A nanobody against a perlucin-like protein

The target is a perlucin-like protein from clams of the family Veneridae: MMKILLILSFLLQAAGSACPGGWKQNGQSCYLFSHDKEDWPGAYTMCTVMNAHLVEIDDIDENKFLVSNAQSEIIARETFWMGLSDTMEEGVWTWMTSRQPSTQYTNWAPDQPSIVNSFNQYGRKQENCANFHGTQGFWSDALCSLPDYYICEKRAQSAPIVG

The binder starts as this nanobody: QVQLVESGGGLVQAGGSLRLACIASGRFSLIDAMAWFRQAPGKEREFVAAIRLSSGKQYYGESVKGRFTISRDNAKNTVYLQMNRLKPEDTAVYFCAALAFPLDGRHPNEPTFFWGQGTQVTVSS

This is the structural model for those sequences.
Amino acid sequence: MMKILLILSFLLQAAGSACPGGWKQNGQSCYLFSHDKEDWPGAYTMCTVMNAHLVEIDDIDENKFLVSNAQSEIIARETFWMGLSDTMEEGVWTWMTSRQPSTQYTNWAPDQPSIVNSFNQYGRKQENCANFHGTQGFWSDALCSLPDYYICEKRAQSAPIVG
Amino acid sequence: QVQLVESGGGLVQAGGSLRLACIASGRFSLIDAMAWFRQAPGKEREFVAAIRLSSGKQYYGESVKGRFTISRDNAKNTVYLQMNRLKPEDTAVYFCAALAFPLDGRHPNEPTFFWGQGTQVTVSS
């Protein structure tokens, strides 16, 4: 009785995670590469209505996973909005869902984020949103108003355990 | 403050059609999208469709793509969900939602949902 209960409890916790159709699984996360373009706020909104968020890239293995899956899409040469912005404080790039500064892992392209070419007539930088390059996985800052593809991320849902 | 009122739910036979309406009132300066969600008993709330107010772009969940159409009235704060070829698995309470995305020029806040009370849709076999 006790041993059977412990086995069932362990099996319930080991139930496989699943991603919805069209989403790519990596560990405990599901990722969607959009086939439509939005500006950054629109991309944020669309991920949110799908119970997801714009992708947050925490380490090199996650970055490599995204490159591999972008290359398997017909849009592999494109850029994708990600959940990284410095709109809260200029120059301080923050993951907008986790609210963590991007100090542990970054993959900015050379000379990024840009300092010089984006200032408006009031001296404020206007490239306050980050996109992910599907070809090599580098990040760039860009105008949040530009239309771009986007990557949504959400936690993989546990399936009910039968048994 | 945004208030949402759904209408158009009811009982319909499989293969039939229904049209839901969501009338929104209140202040919309921060509303970026209107959406429909549904929840069947014992299940999590499921995304059905969304329309982005600035562009009119429409988005659909996989289970309803090709059968449901979201639209809005150009002159009113009303969003519709046309549901065709209904199946028993479409049986649920359907909720209208408004998604606020702050227009603060310095930083986005977390999105906020405003929810309607829901309308029951029952599809009999």

The site centers on a target helix spanning Trp40 to Met50, flanked by loops bearing Asp36 to Glu38, Met88, Met96 and Arg99. Residues are numbered sequentially along each chain, not by an antibody scheme. All structures and outcomes here are computed, not measured. Each design is compared with the parent sequence, the best so far, and replaces it only by improving on it.

The first design makes K57N in CDR2. The starting binder has no reliable pose, so Lys57 has no assignable contacts. The mutation presumably makes a superior binder, and becomes the parent sequence. Asn57 hydrogen-bonds to the target's Glu38 and Lys37 backbone, suggesting that a short, neutral amide suits this loop.

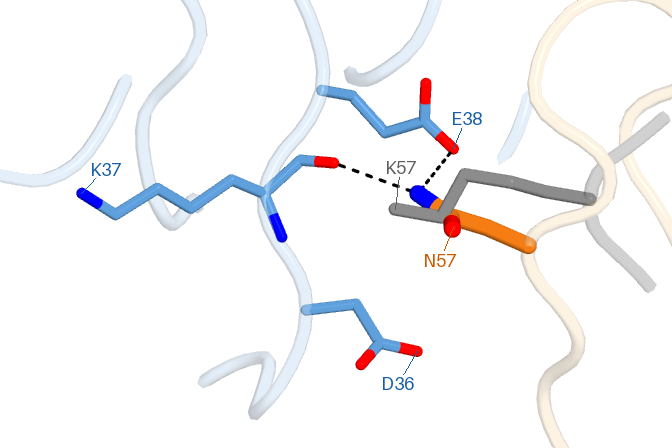
K57N beside target Asp36, Lys37 and Glu38, with the old side chain gray, the new one orange and target residues blue. These views use one predicted model apiece and draw its polar contacts as dashes; the description keeps to bonds found in a majority of the models.

Next come A33N in CDR1 and L99R in CDR3. Ala33 rests on the target's Val49, and Leu99 on its Thr45 and Thr48. With these swapped in, predicted binding is far weaker. No dependable pose remains, perhaps because polar groups fit poorly against this methyl-rich helix face.

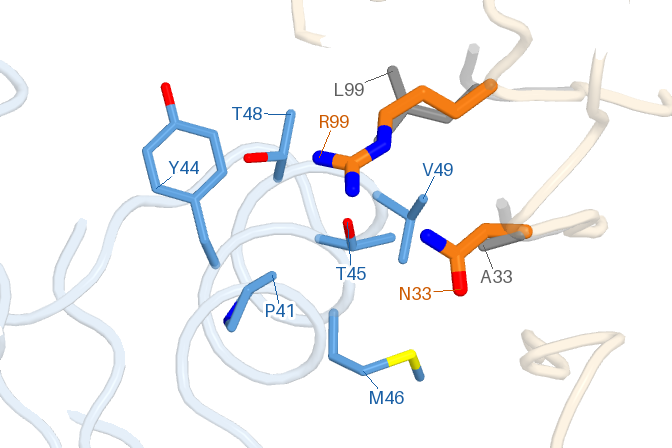
A33N and L99R overlaid on the parent pose, near target Thr45, Thr48 and Val49.

S55D changes a serine that hydrogen-bonds to the target's Glu38, while N109K changes a CDR3 residue with no lasting contact. Under this pair, predicted affinity falls steeply. The placement becomes uncertain. Asp55 might repel Glu38, although Lys109 could also be responsible.

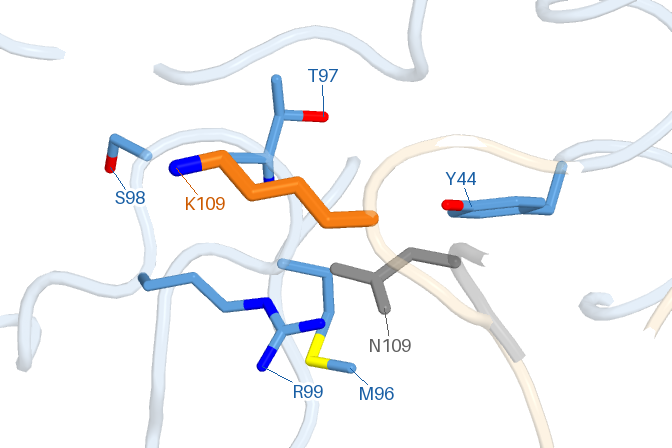
N109K overlaid on the parent pose, near target Tyr44, Met96 and Arg99.

R52L and N57R both alter CDR2. Arg52 forms salt bridges with the target's Glu38 and Asp39 and lies against Gly42 and Met46; Asn57 holds Lys37 and Glu38. The variant is predicted to associate far less readily, and lacks a reliable pose. Leucine cannot hydrogen-bond through its side chain, and arginine, like the original lysine, may be too long at 57.

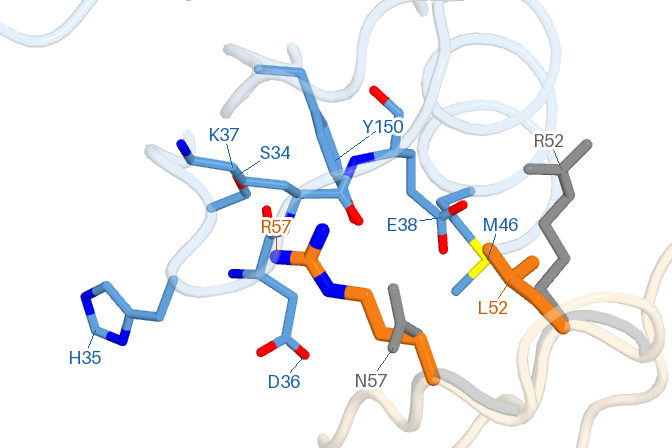
R52L and N57R overlaid on the parent pose, near target Lys37, Glu38 and Met46.

S55L replaces the serine bonded to the target's Glu38, and P111A replaces a CDR3 proline with no persistent contact. The computed consequence is greatly weakened binding. No clear pose emerges. Loss of the hydroxyl is a plausible cause, but the two mutations cannot be separated.

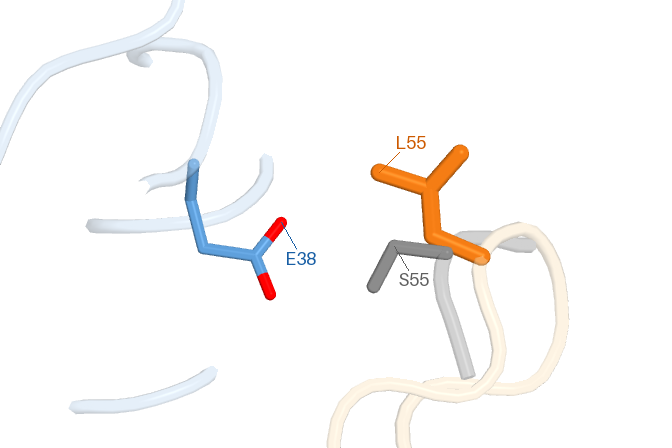
S55L overlaid on the parent pose, beside target Glu38.

In the design with D32I and F113S, the outgoing Asp32 hydrogen-bonds to the target's Thr45, and Phe113 covers its Thr48 and Val49. For predicted binding, the pair is highly detrimental. The binder finds no settled position, possibly because serine cannot cover the helix as an aromatic ring does.

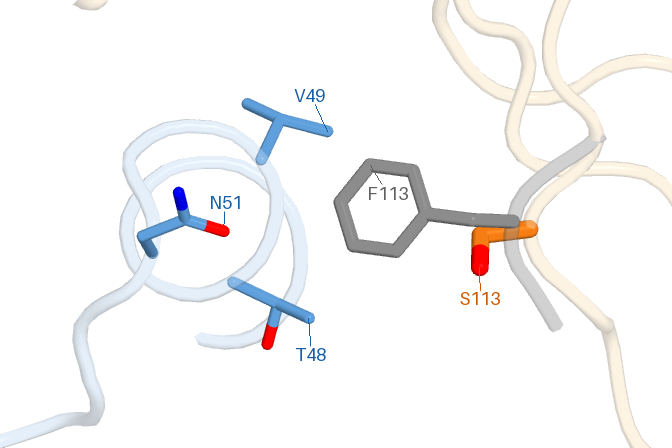
F113S overlaid on the parent pose, near target Thr48 and Val49.

R52F removes the salt bridges to the target's Glu38 and Asp39, and N109I replaces an asparagine without a steady partner. Together they presumably make a far inferior binder. The pose is again unresolved. Phenylalanine, like leucine, offers Glu38 no hydrogen bond, though Ile109 may contribute.

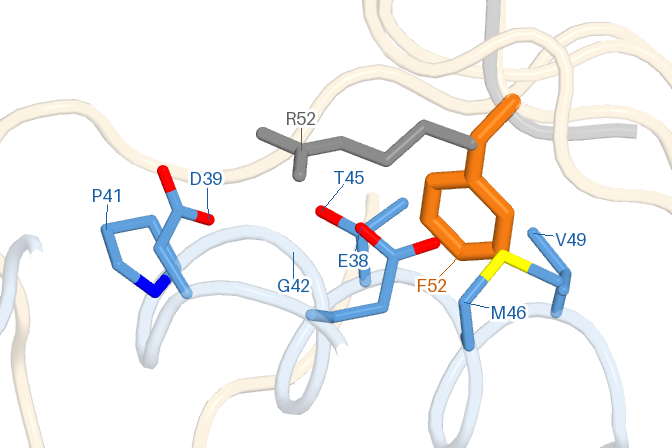
R52F overlaid on the parent pose, near target Glu38, Asp39 and Met46.

H107G removes a CDR3 side chain that has no regular contact with the target. With glycine in place, the binder is expected to bind much as the parent sequence does, and the mutation is set aside. Gly107 also stays clear, while small contacts shift elsewhere. The histidine appears dispensable.

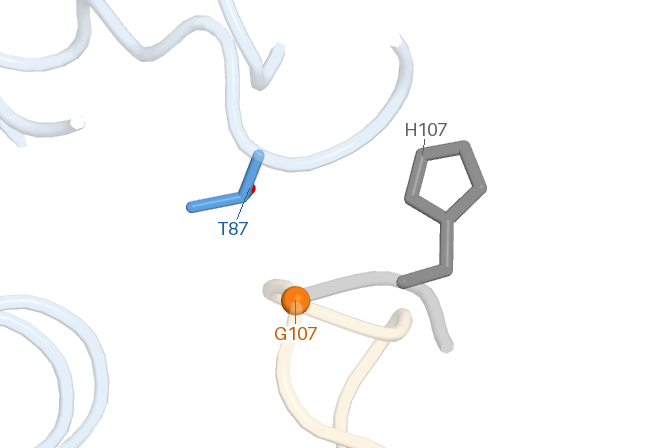
H107G near target Thr87, with the old binder overlaid on the new pose.

P111V is made alone, at a proline that has no steady hold on the target. Predicted affinity rises sharply, and this becomes the parent sequence. Val111 packs against the target's Tyr44 and Thr48. The binder's Phe47 also reaches target Val49 and its Phe101 reaches Trp40, while its Asp32 releases Thr45. The branched, nonpolar side chain probably helps seat CDR3 on the helix.

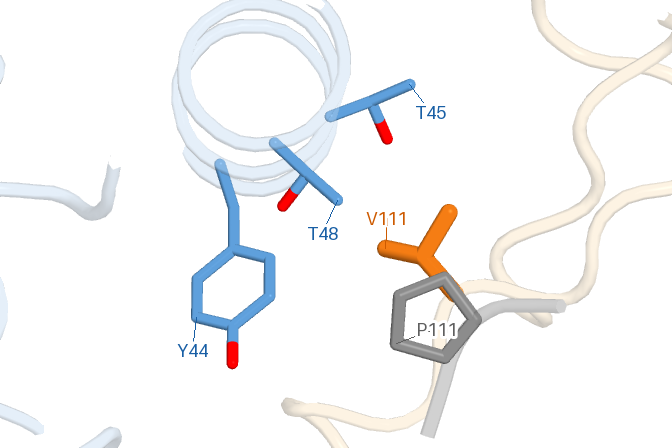
P111V beside target Tyr44, Thr45 and Thr48.

N57D changes the amide that touches the target's Asp36 and hydrogen-bonds to Lys37 and Glu38. This variant is modelled as associating far less readily, with no trustworthy pose. Aspartate has nearly the same shape, so the likely cause is chemical: it loses a hydrogen-bond donor and brings negative charge to an acidic loop.

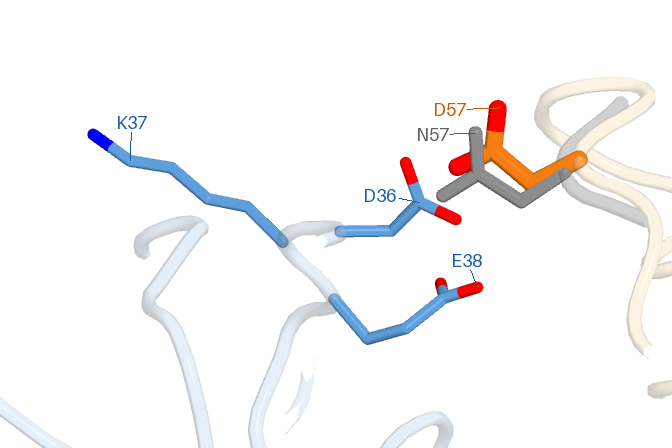
N57D overlaid on the parent pose, beside target Asp36, Lys37 and Glu38.

R52Y and N57I replace the arginine paired with the target's Glu38 and Asp39 and the asparagine contacting Asp36 to Glu38. The predicted result is severely weakened binding. No pose is well defined. Isoleucine lacks the amide's hydrogen bonds, and a rigid tyrosine ring may fit poorly at 52.

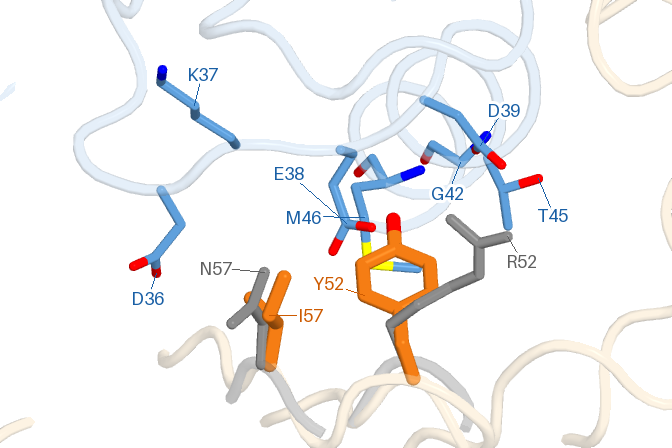
R52Y and N57I overlaid on the parent pose, near target Lys37, Glu38 and Asp39.

The next design combines Y59S and P108D. Tyr59 in CDR2 hydrogen-bonds to the target's Glu38 and Tyr150 and leans on Met46; Pro108 in CDR3 meets its Trp40. In terms of predicted binding, the change is detrimental. Ser59 only grazes Met46 and Met50, Asp108 has no steady partner, and the binder shifts, pulling its Phe101 off Trp40 and Pro41. Lost nonpolar packing at either position could explain this.

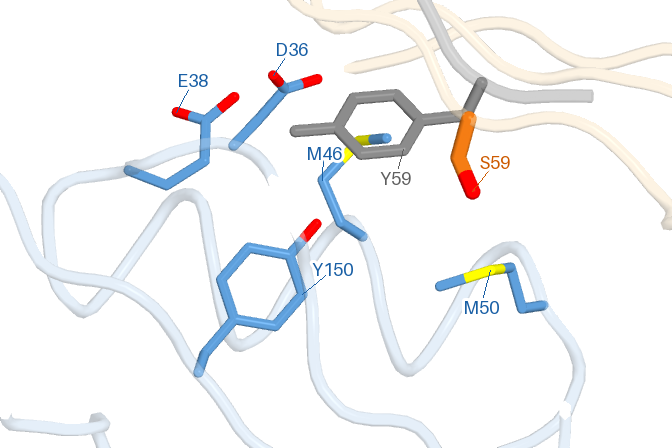
Y59S near target Glu38, Met46, Met50 and Tyr150.

S55N and N57D alter neighbors that both hydrogen-bond to the target's Glu38. The resulting binder is presumably far inferior, and cannot be placed reliably. Since N57D does as much alone, little can be inferred about Asn55.

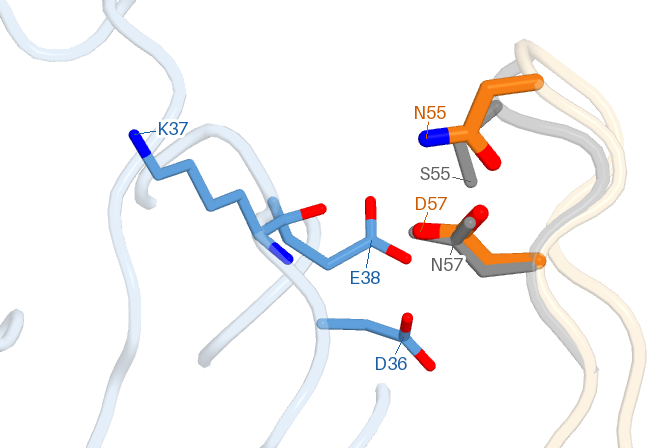
S55N and N57D overlaid on the parent pose, beside target Asp36, Lys37 and Glu38.

L103R and N109P lie in CDR3. Leu103 touches the target's Pro41, and the backbone of Asn109 now hydrogen-bonds to its Tyr44. Swapping these in yields a stronger predicted binder, which becomes the parent sequence. Arg103 has no lasting contact. Pro109 keeps the backbone bond and nestles against Trp40, Tyr44 and Met96, while the binder's Pro108 reaches target Arg99. Proline may both fill this patch and stiffen the loop, but neither mutation is tested alone.

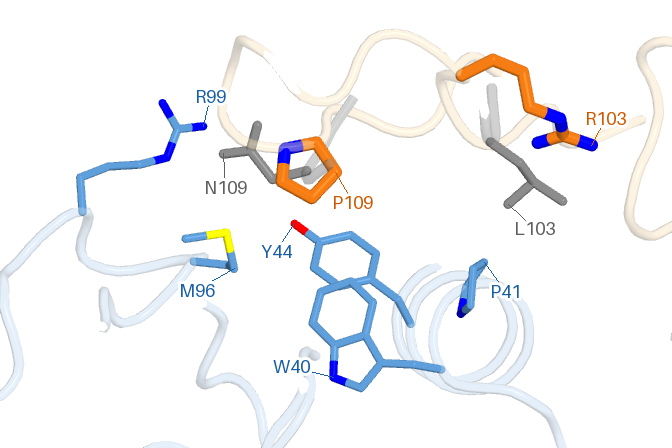
L103R and N109P near target Trp40, Pro41, Tyr44 and Met96.

R106Y and H107W replace residues that only brush the target's Met88. Predicted affinity holds roughly steady, so the parent sequence stays. Tyr106 makes no regular contact, whereas Trp107 lies against Trp40, Ser85, Thr87, Met88 and Met96. The contacts do not explain why this extra packing brings no gain.

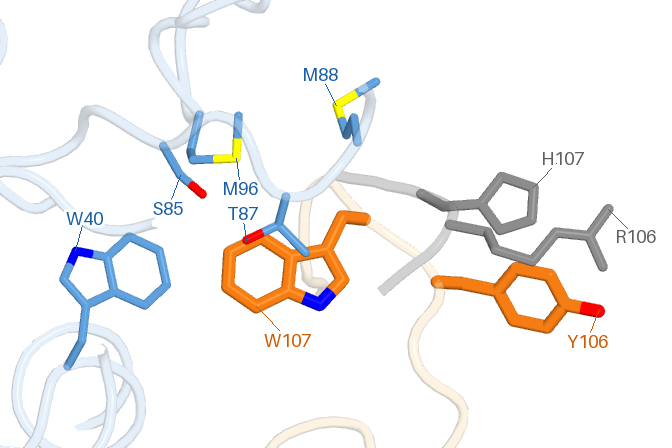
R106Y and H107W near target Trp40, Thr87, Met88 and Met96.

R52N replaces the arginine salt-bridged to the target's Glu38 and Asp39, and Y59V the tyrosine bonded to its Glu38 and Tyr150. The variant is predicted to associate more readily, and both mutations are kept. Asn52 hydrogen-bonds to Glu38 and touches Met46, while Val59 packs on Met46 and Met50. The salt bridges are thus dispensable in this combination. Asparagine may preserve a polar contact that the bulky hydrophobic replacements could not, and valine may cover the methionines better than serine, though their separate contributions are unknown.

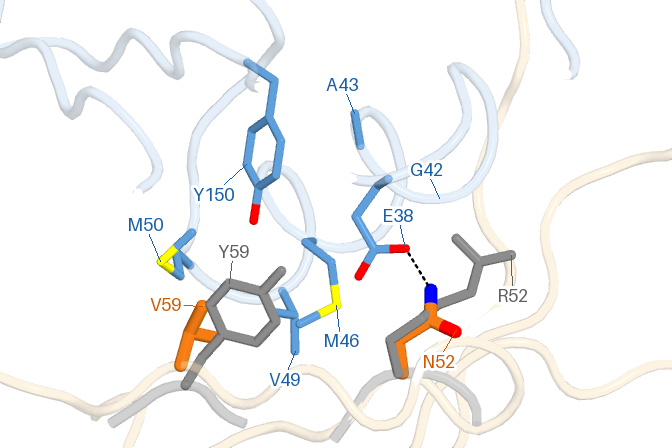
R52N and Y59V near target Glu38, Met46, Met50 and Tyr150.

This last design is the best overall, with a confidently modelled interface and far better predicted binding than the start. It carries R52N, K57N, Y59V, L103R, N109P and P111V: QVQLVESGGGLVQAGGSLRLACIASGRFSLIDAMAWFRQAPGKEREFVAAINLSSGNQVYGESVKGRFTISRDNAKNTVYLQMNRLKPEDTAVYFCAALAFPRDGRHPPEVTFFWGQGTQVTVSS

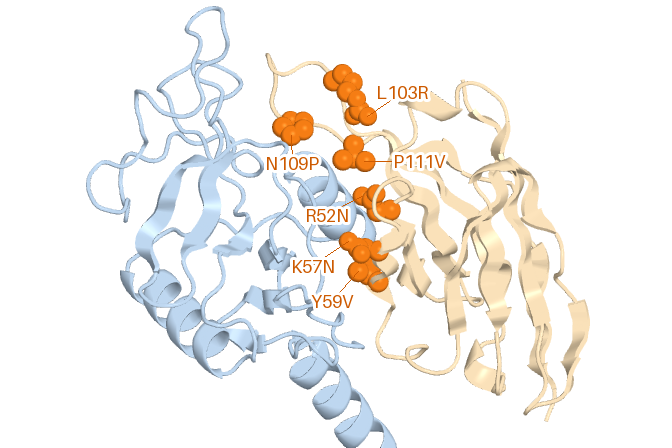
The final complex, with the target pale blue, the binder pale orange and the mutated side chains as orange spheres.

The predictions favor compact, neutral hydrogen-bond donors around the target's Glu38, supplied by the binder's Asn52, Ser55 and Asn57. Along the helix they favor nonpolar side chains: the binder's Val111 on Tyr44 and Thr48, Pro109 and Phe101 on Trp40 and Tyr44, and Val59 on Met46 and Met50, with Phe37, Phe47, Leu99 and Phe113 covering the stretch from Thr45 to Met50. At the edge, the binder's Glu110 pairs with target Arg99, and position 107 appears tolerant.

The evidence is most direct for asparagine at binder position 57 and valine at 111, and against aspartate or lysine at 57. From paired mutations, the predictions also tentatively disfavor bulky hydrophobic residues at 52, 55 and 57, negative charge at 55, and polar replacements for residues that pack against the helix at 33, 59, 99, 108 and 113.